Client: My target is a sugar phosphate nucleotidyltransferase from Methylopumilus. The site mixes aromatic and aliphatic side chains with charged groups and loop backbone. How can a 70-residue minibinder cover the greasy parts without stranding the polar ones?

Target: MTNTAVILCGGKGERLKPYSISFPKSLMPVGEYCVLEIIIMQLAKNGFKNIILAVSHQAGIIKAFFGCGKKHGVKITYVLEKVPLGTIGPLKNIKSLPKYFLVMNGDVLTDLDFSDFFKGHVLSNSLMTVSTIKKSYQIDYGVIHSSSEIIKMFTEKPKITHDVSMGIYAMQKDSLKYIPKNKSFGFDSMINTLLKQNIKIYSKNHNGFWLDIGKPDDYLFISNQFHKYASKILKNE

Starting binder: MPNYTDEERQDVYDFWDDMEDAYEEVQDALDENPELEDDEEFMDEVKDKFTRLARRAERIFLRRQRRRRQ

Folding the sequences together gives this model.
């Protein structure tokens, strides 16, 4: 018995120009591999041997590199998004999804234990479980809070910490009924829709690393140091 | 995480543009002639193209790493 993972390799909707283009950053080189290749190897080692690649353009190049997945010991099925439906909208068109499955962005690198994350989702019988990681940001200015034009508080270069989505989710097939047809629908919309229905959405905090390859600083970081993180990413023990 | 310069970030953006240009060139060829997906010679050329891009990325980013260590 094998698990199913959906990898989102399509372009996103509206992006900031000129830094964001719908090219699948999943093909960016990292060490001797590309991002998508690393993700597929991680998923295969974690028992996810049914892989669904959601792509926004014709799948030609990706199919040429990955084919049916035999080289990596997996089965790859391709789903072409002809009209932008948001990050989660394309899932509604996948008829082969099992009761529980993984969904992830194709441009993230992490040492998350996908098997453990998925097991927790299945045990909780949650409709949706979100992987999270703590991120801290510094505002590079003095921050002033005023009320009625009177300064009430000043903080020099404050640090803000939040739990952010890692772009890796576990879902039940039944959650897909909340996706509207013919409308762009992302994970943010899904989460808000489920919350409005008073449906519990679980989170699992990851205490490791997570890199968004769509950010240049993260790409610079991993491009120089992949060998340091290879055992964490690929888990070769 | 190191503090990267605007020049270092621009190198990433420039490389991403080159990757996108290479991707679109190949995708345009496949759109015009879909059977090229099964053409071994064409696909070897595609893989070589991306392999050369990967080697260039290594030179760019390793060169910057050595400068930072000085």
């Amino acid at each position: 018995m094998t698990n199913t993972a959906v990898i989102l390799c399509g372009g996103k909707g509206e992006r900031l120009k000129p830094y964001s283009i719908s090219f699948p950053k999943s093909l960016m080189p990292v060490g001797e591999y590309c991002v998508l290749e690393i993700i597929i190897m991680q998923l295969a080692k974690n028992g996810f041997k049914n892989i669904i690649l959601a792509v926004s353009h014709q799948a030609g190049i990706i199919k040429a590199f990955f084919g049916c997945g035999k080289k990596h010991g997996v089965k790859i099925t391709y789903v072409l998004e002809k009209v932008p439906l948001g990050t989660i909208g394309p899932l509604k068109n996948i008829k082969s999804l099992p009761k529980y499955f993984l969904v992830m962005n194709g441009d993230v690198l992490t040492d998350l234990d996908f098997s453990d994350f998925f097991k927790g989702h299945v045990l909780s019988n949650s409709l949706m479980t979100v992987s999270t990681i703590k991120k801290s940001y510094q505002i590079d200015y003095g921050v002033i809070h005023s009320s009625s034009e009177i300064i009430k508080m000043f903080t020099e270069k404050p640090k803000i910490t939040h739990d952010v989505s890692m772009g890796i989710y576990a879902m039940q097939k039944d959650s897909l009924k909340y996706i509207p047809k013919n409308k762009s629908f992302g994970f943010d919309s899904m989460i808000n829709t489920l919350l409005k229905q008073n449906i519990k959405i679980y989170s699992k905090n990851h205490n490791g690393f997570w890199l968004d390859i769509g950010k240049p600083d993260d790409y610079l970081f991993i491009s120089n140091q992949f060998h340091k993180y290879a055992s964490k990413i690929l888990k070769n023990e | 995480m190191p503090n990267y310069t605007d020049e270092e970030r621009q190198d990433v953006y420039d490389f991403w543009d080159d990757m996108e240009d290479a991707y679109e060139e190949v995708q345009d060829a496949l759109d015009e002639n879909p059977e090229l997906e099964d053409d071994e010679e064409f696909m070897d050329e595609v893989k070589d193209k991306f392999t050369r891009l990967a080697r260039r990325a290594e030179r760019i980013f390793l060169r910057r790493q050595r400068r930072r260590r000085q």

Consultant: We can take the edits trial by trial, comparing each variant with the current lead, initially your starting binder. All structures and outcomes here are computed expectations, and real binding may differ.

Client: Characterise the binding outcome of R9->A, Y13->F and L62->V.

Consultant: Predicted binding is greatly impaired, with no reliable pose. In the lead, R9 forms a salt bridge with target D217, Y13 rests against target Y19 and P216, and L62 only grazes the target. Losing the charge or the tyrosine hydroxyl could matter, but the effects are inseparable.

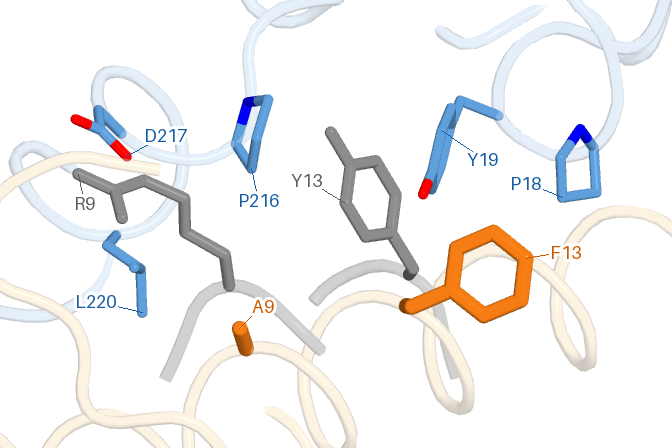
R9->A and Y13->F overlaid on the earlier pose near target Y19, P216 and D217, with old side chains gray, new ones orange and target residues blue. Each close-up shows one of several predicted models, with close polar atoms joined by dashes; the discussion ignores those that don't recur across predictions.

Client: Would F15->K with K47->R bind better or worse than the current lead?

Consultant: Much worse, by prediction, and its placement is uncertain. Binder F15 lies against target P29 and Y219, and K47 against target F65. Lysine at 15 probably puts a charge where a nonpolar ring fits better.

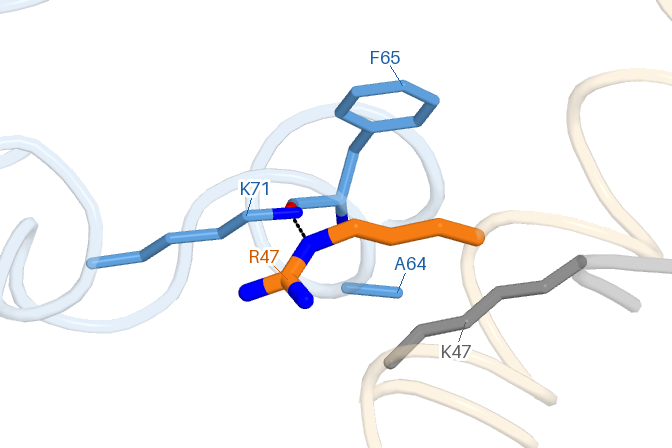
K47->R with target A64, F65 and K71.

Client: Do E8->S, E20->R and Q65->K disrupt association?

Consultant: Yes, severely, in the model; no dependable pose emerges. Binder E8 brushes target L220, E20 meets target F23, and Q65 meets target N224. Every edit makes the binder more positive, but those contacts don't identify a culprit.

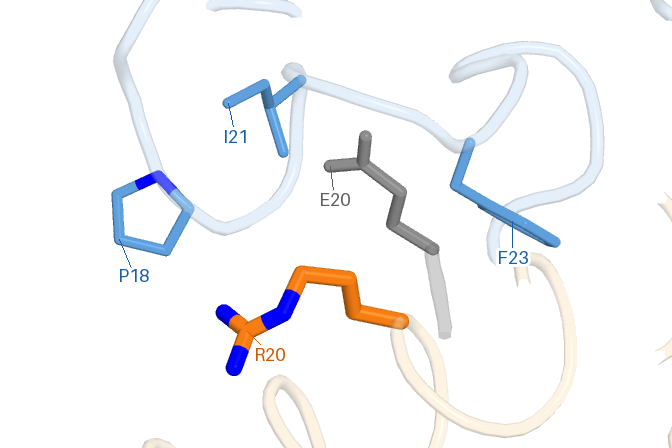
E20->R with target P18, I21 and F23.

Client: Would ordering D17->H with Y23->Q give me a better binder?

Consultant: No, expect a far worse one, without a trustworthy pose. Binder D17 has no lasting contact, whereas Y23 nestles against target F23, P24 and I61. Glutamine lacks that broad aromatic face, making it the likelier cause.

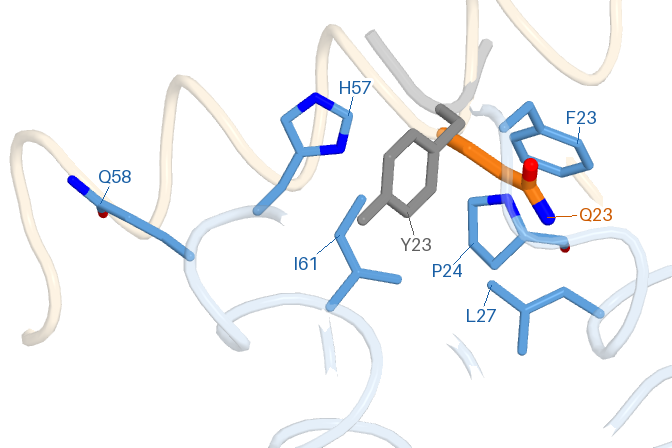
Y23->Q overlaid on the earlier pose, with target F23, P24, H57 and I61.

Client: True or false: with Y4->F and W16->F, it no longer binds as well as the current lead.

Consultant: True, it is predicted to bind far less well, and the pose is unresolved. Binder Y4 touches target D217 and L220, while W16 spans target M28, G214, K215, P216 and Y219. Phenylalanine removes a hydrogen-bonding group from each, and may underfill the tryptophan's space.

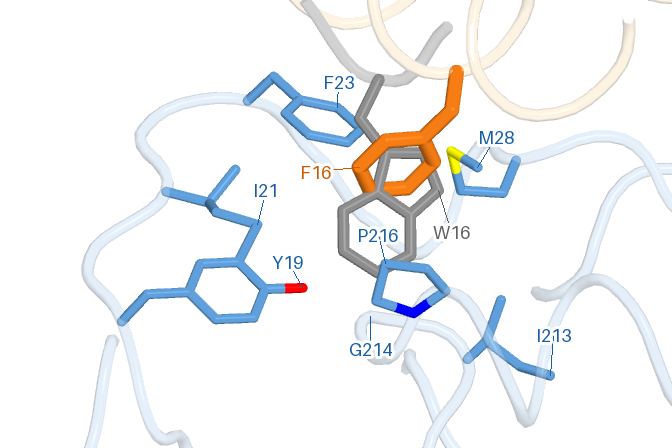
W16->F with target F23, M28, G214 and P216.

Client: What is the outcome of Y13->L, F15->W and Y23->F?

Consultant: Badly impaired binding is predicted, with no credible placement. The edits remove a ring beside target Y19, enlarge one beside target P29 and drop a hydroxyl near target P24. Staying hydrophobic seems insufficient; shape or hydrogen bonding may also count.

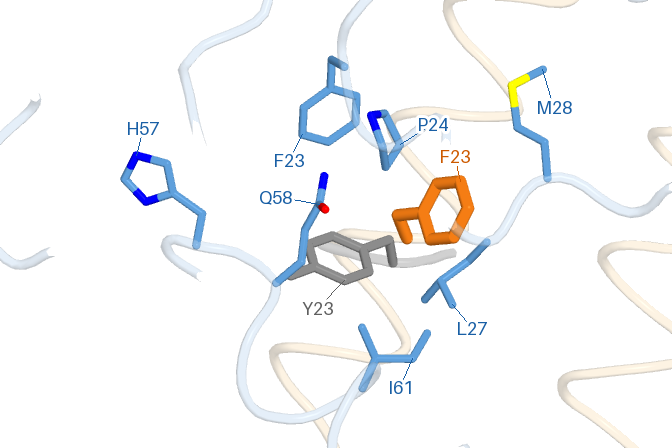
Y23->F with target F23, P24, H57 and I61.

Client: Would V12->Y with A57->V bind better or worse?

Consultant: Better, by prediction, so this becomes the current lead. Binder Y12 keeps valine's contacts with target P216 and L220, trading target Y219 for L16. Binder V57 presses against target Y219 and L220, where alanine scarcely reached the surface. Both plausibly bury more nonpolar area. The pose also shifts: binder Y4 gains a hydrogen bond to target D217, while R9 loses its salt bridge there.

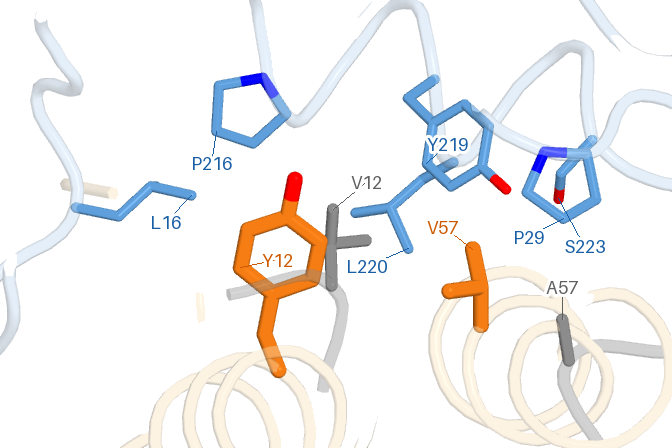
V12->Y and A57->V with target L16, P216, Y219 and L220.

Client: Do F15->Y, E20->D and F61->M disrupt association?

Consultant: Yes, the model has it strongly disrupted, in a shifted pose. Binder position 15 leaves target Y219. D20 pairs with target R15, giving up glutamate's hydrogen bonds to target S22 and F23. M61 keeps target L220 but exchanges F221 and Q225 for P216 and Y219. Replacing either phenylalanine could have unseated the helices.

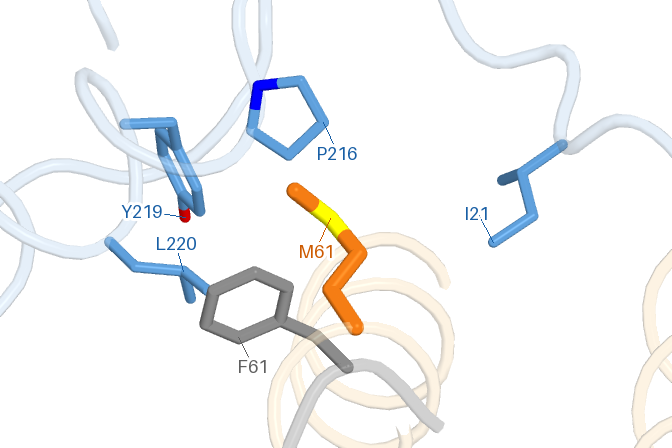
F61->M with target I21, P216, Y219 and L220, the old binder overlaid on the new pose.

Client: Would ordering M1->A with D17->A get me a better binder?

Consultant: No, the prediction is far worse, with no settled pose. Binder M1 leans on target P216, and D17 only skims target Y19. Such modest contacts don't readily explain so large a loss.

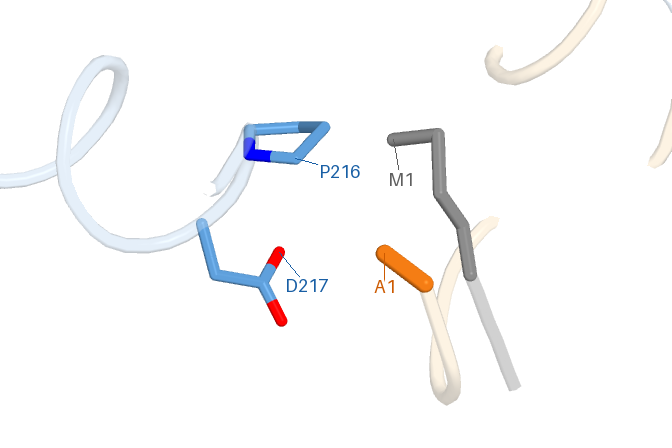
M1->A with target P216 and D217.

Client: True or false: E37->L with F61->I binds less well than the current lead.

Consultant: True, much less well in the model, and it cannot be placed reliably. Binder E37 touches target A64; F61 covers target L220, F221 and Q225. Branched isoleucine may not reproduce that flat ring, though the edit at 37 could contribute.

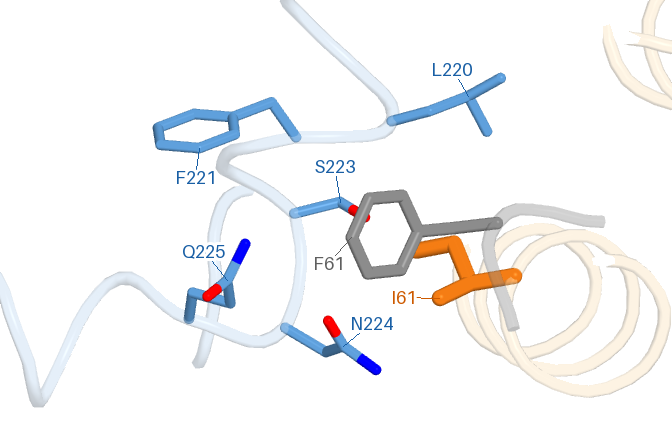
F61->I with target L220, F221 and Q225.

Client: Characterise the outcome of E20->D, M43->V and L62->Q.

Consultant: Predicted binding improves, and these edits join the current lead. Binder D20 retains glutamate's hydrogen bonds to the target S22 side chain and the S22 and F23 backbone, so aspartate alone probably doesn't explain its earlier poor showing. V43 still contacts target A64 and F65, and position 62 stays off the interface. Elsewhere, binder Y23 gains a hydrogen bond to target H57 and L30 reaches target G60, while K47 loses its polar links to target E32 and E37. The shorter side chains may allow closer seating, but no single edit earns the credit.

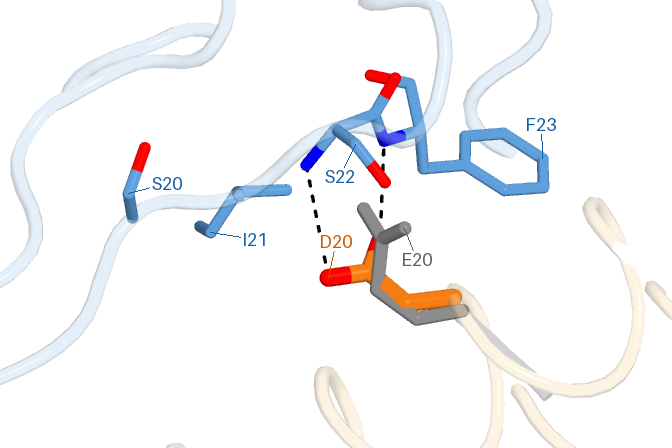
E20->D with target I21, S22 and F23.

Client: Would Y12->V, L30->M and A54->G bind better or worse?

Consultant: Worse, as modelled, and in a different pose. Binder position 12 moves from target P216 and L220 to I21, and position 30 from target G60 and I61 to A64. Glycine at 54 loses alanine's firm contact with target P29, and might also loosen its helix.

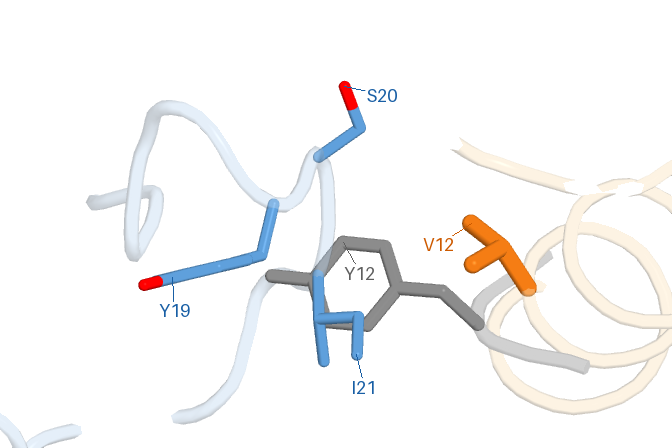
Y12->V with target Y19, S20 and I21, the old binder overlaid on the new pose.

Client: Do Y12->V and L30->M alone disrupt association?

Consultant: Yes, predicted association weakens. Both positions keep their partners this time, suggesting that the glycine drove the rearrangement. Binder R9 regains its salt bridge with target D217, but M1 leaves target P216 and Y23 leaves target H57. Valine may cover its patch less fully than tyrosine.

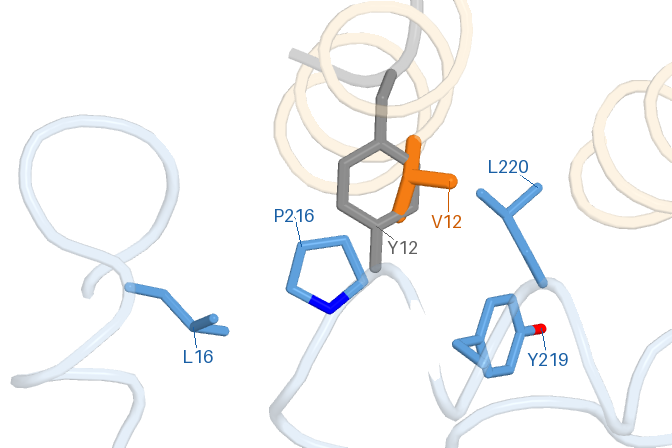
Y12->V with target L16, P216, Y219 and L220.

Client: Would ordering V26->T with E58->R give me something better?

Consultant: No, expect an equivalent binder, so the lead stays. Binder T26, similar in shape to valine, still meets target I61, and position 58 still meets target N224 despite the charge reversal. Binder Y23 loses its hydrogen bond to target H57, so that bond looks dispensable here.

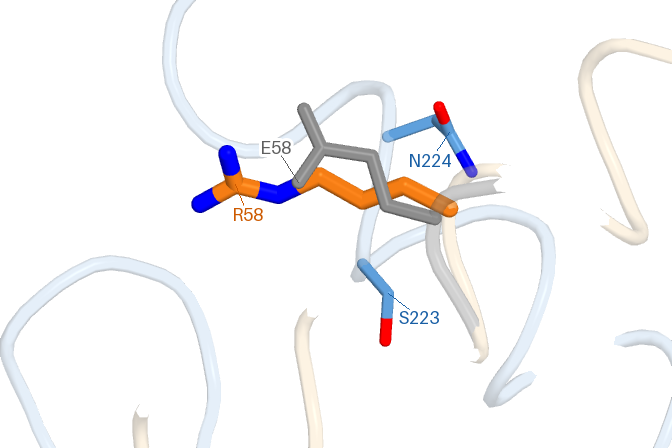
E58->R with target S223 and N224.

Client: True or false: with M19->H, V46->L and E58->D, it no longer matches the current lead.

Consultant: True, predicted binding falls sharply, leaving no convincing pose. Binder M19 sits against target F23 and P29, V46 against target F65, and E58 against target N224. Polar histidine may suit that greasy spot poorly, or leucine may crowd its neighbour.

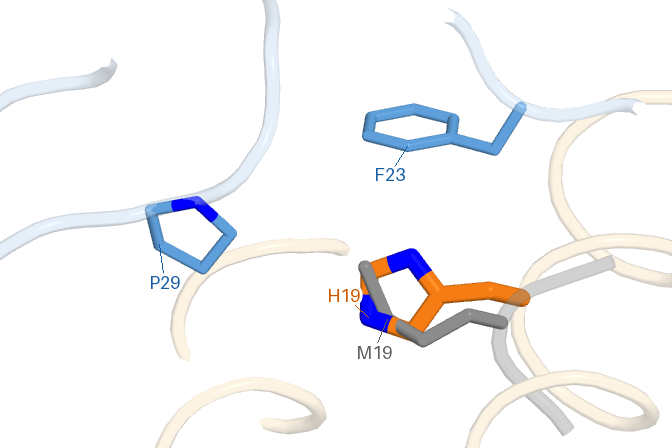
M19->H with target F23 and P29.

Client: How would you characterise Y12->V with E58->R?

Consultant: Greatly impaired binding, by prediction. Binder V12 still touches target P216 and L220, while R58 now just grazes target N224. Again the binder's R9 salt bridge returns and Y23 leaves target H57. Since R58 was tolerated before, suspicion falls on the lost tyrosine, though the contacts don't explain the size of the drop.

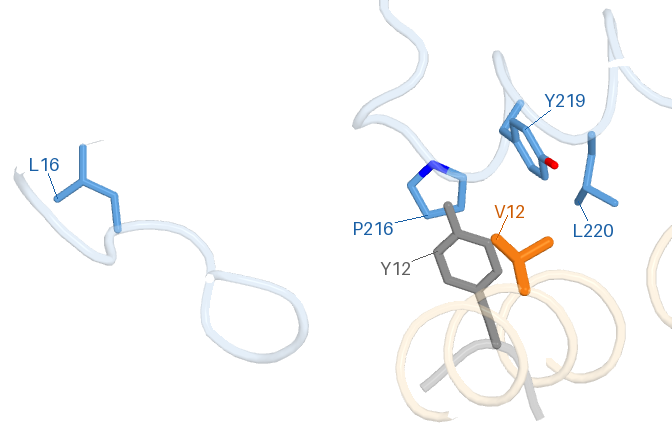
Y12->V with target L16, P216, Y219 and L220.

Client: Would L30->M with E58->R bind better or worse?

Consultant: Neither; it is predicted to be about the same, so the lead stands. Binder M30 keeps target G60 and I61, and R58 slides from target N224 to S223. Each edit fared badly alongside Y12->V, which strengthens the case for tyrosine at 12.

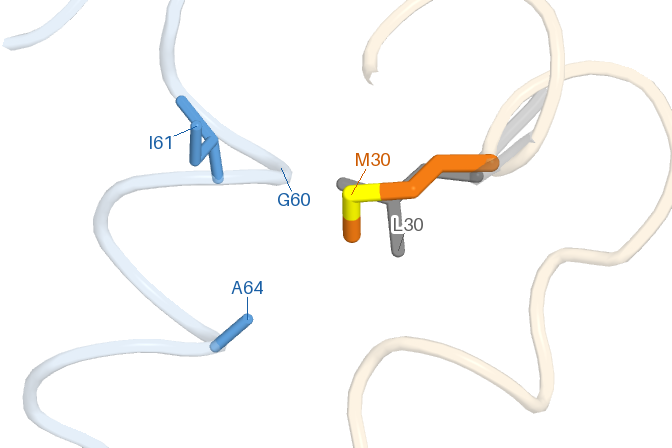
L30->M with target G60, I61 and A64.

Client: Which design is best overall?

Consultant: The one carrying V12->Y, E20->D, M43->V, A57->V and L62->Q. It is predicted to bind far better than the start, with a confidently modelled interface.

Final binder: MPNYTDEERQDYYDFWDDMDDAYEEVQDALDENPELEDDEEFVDEVKDKFTRLARRVERIFQRRQRRRRQ

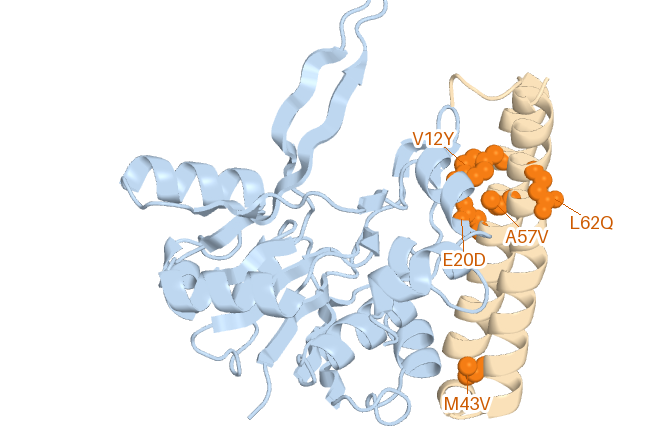
The final complex, with the target pale blue, the binder pale orange and side chains that differ from the start as orange spheres.

Client: So what does this target want?

Consultant: The predictions favor broad nonpolar coverage. Around target P216, Y219, L220 and F221, that means tyrosine at binder position 12, the best-supported choice, with V57 and aromatic F15 and F61. Around target F23, M28, P29 and I61, it means binder W16, M19, Y23 and F50, while V43 and V46 cover target F65.

For the polar loop, they favor an acidic side chain at binder position 20, hydrogen-bonding to target S22 and nearby backbone, and binder Y13 bonding to the backbone of target K17. There is room for threonine at binder position 26, methionine at 30 and arginine at 58.

Because edits came in groups, the warnings are inferences. The predictions argue against shrinking binder Y12, replacing the interface aromatics, putting polar groups at 15 or 19, or trading nonpolar coverage for the salt bridge to target D217.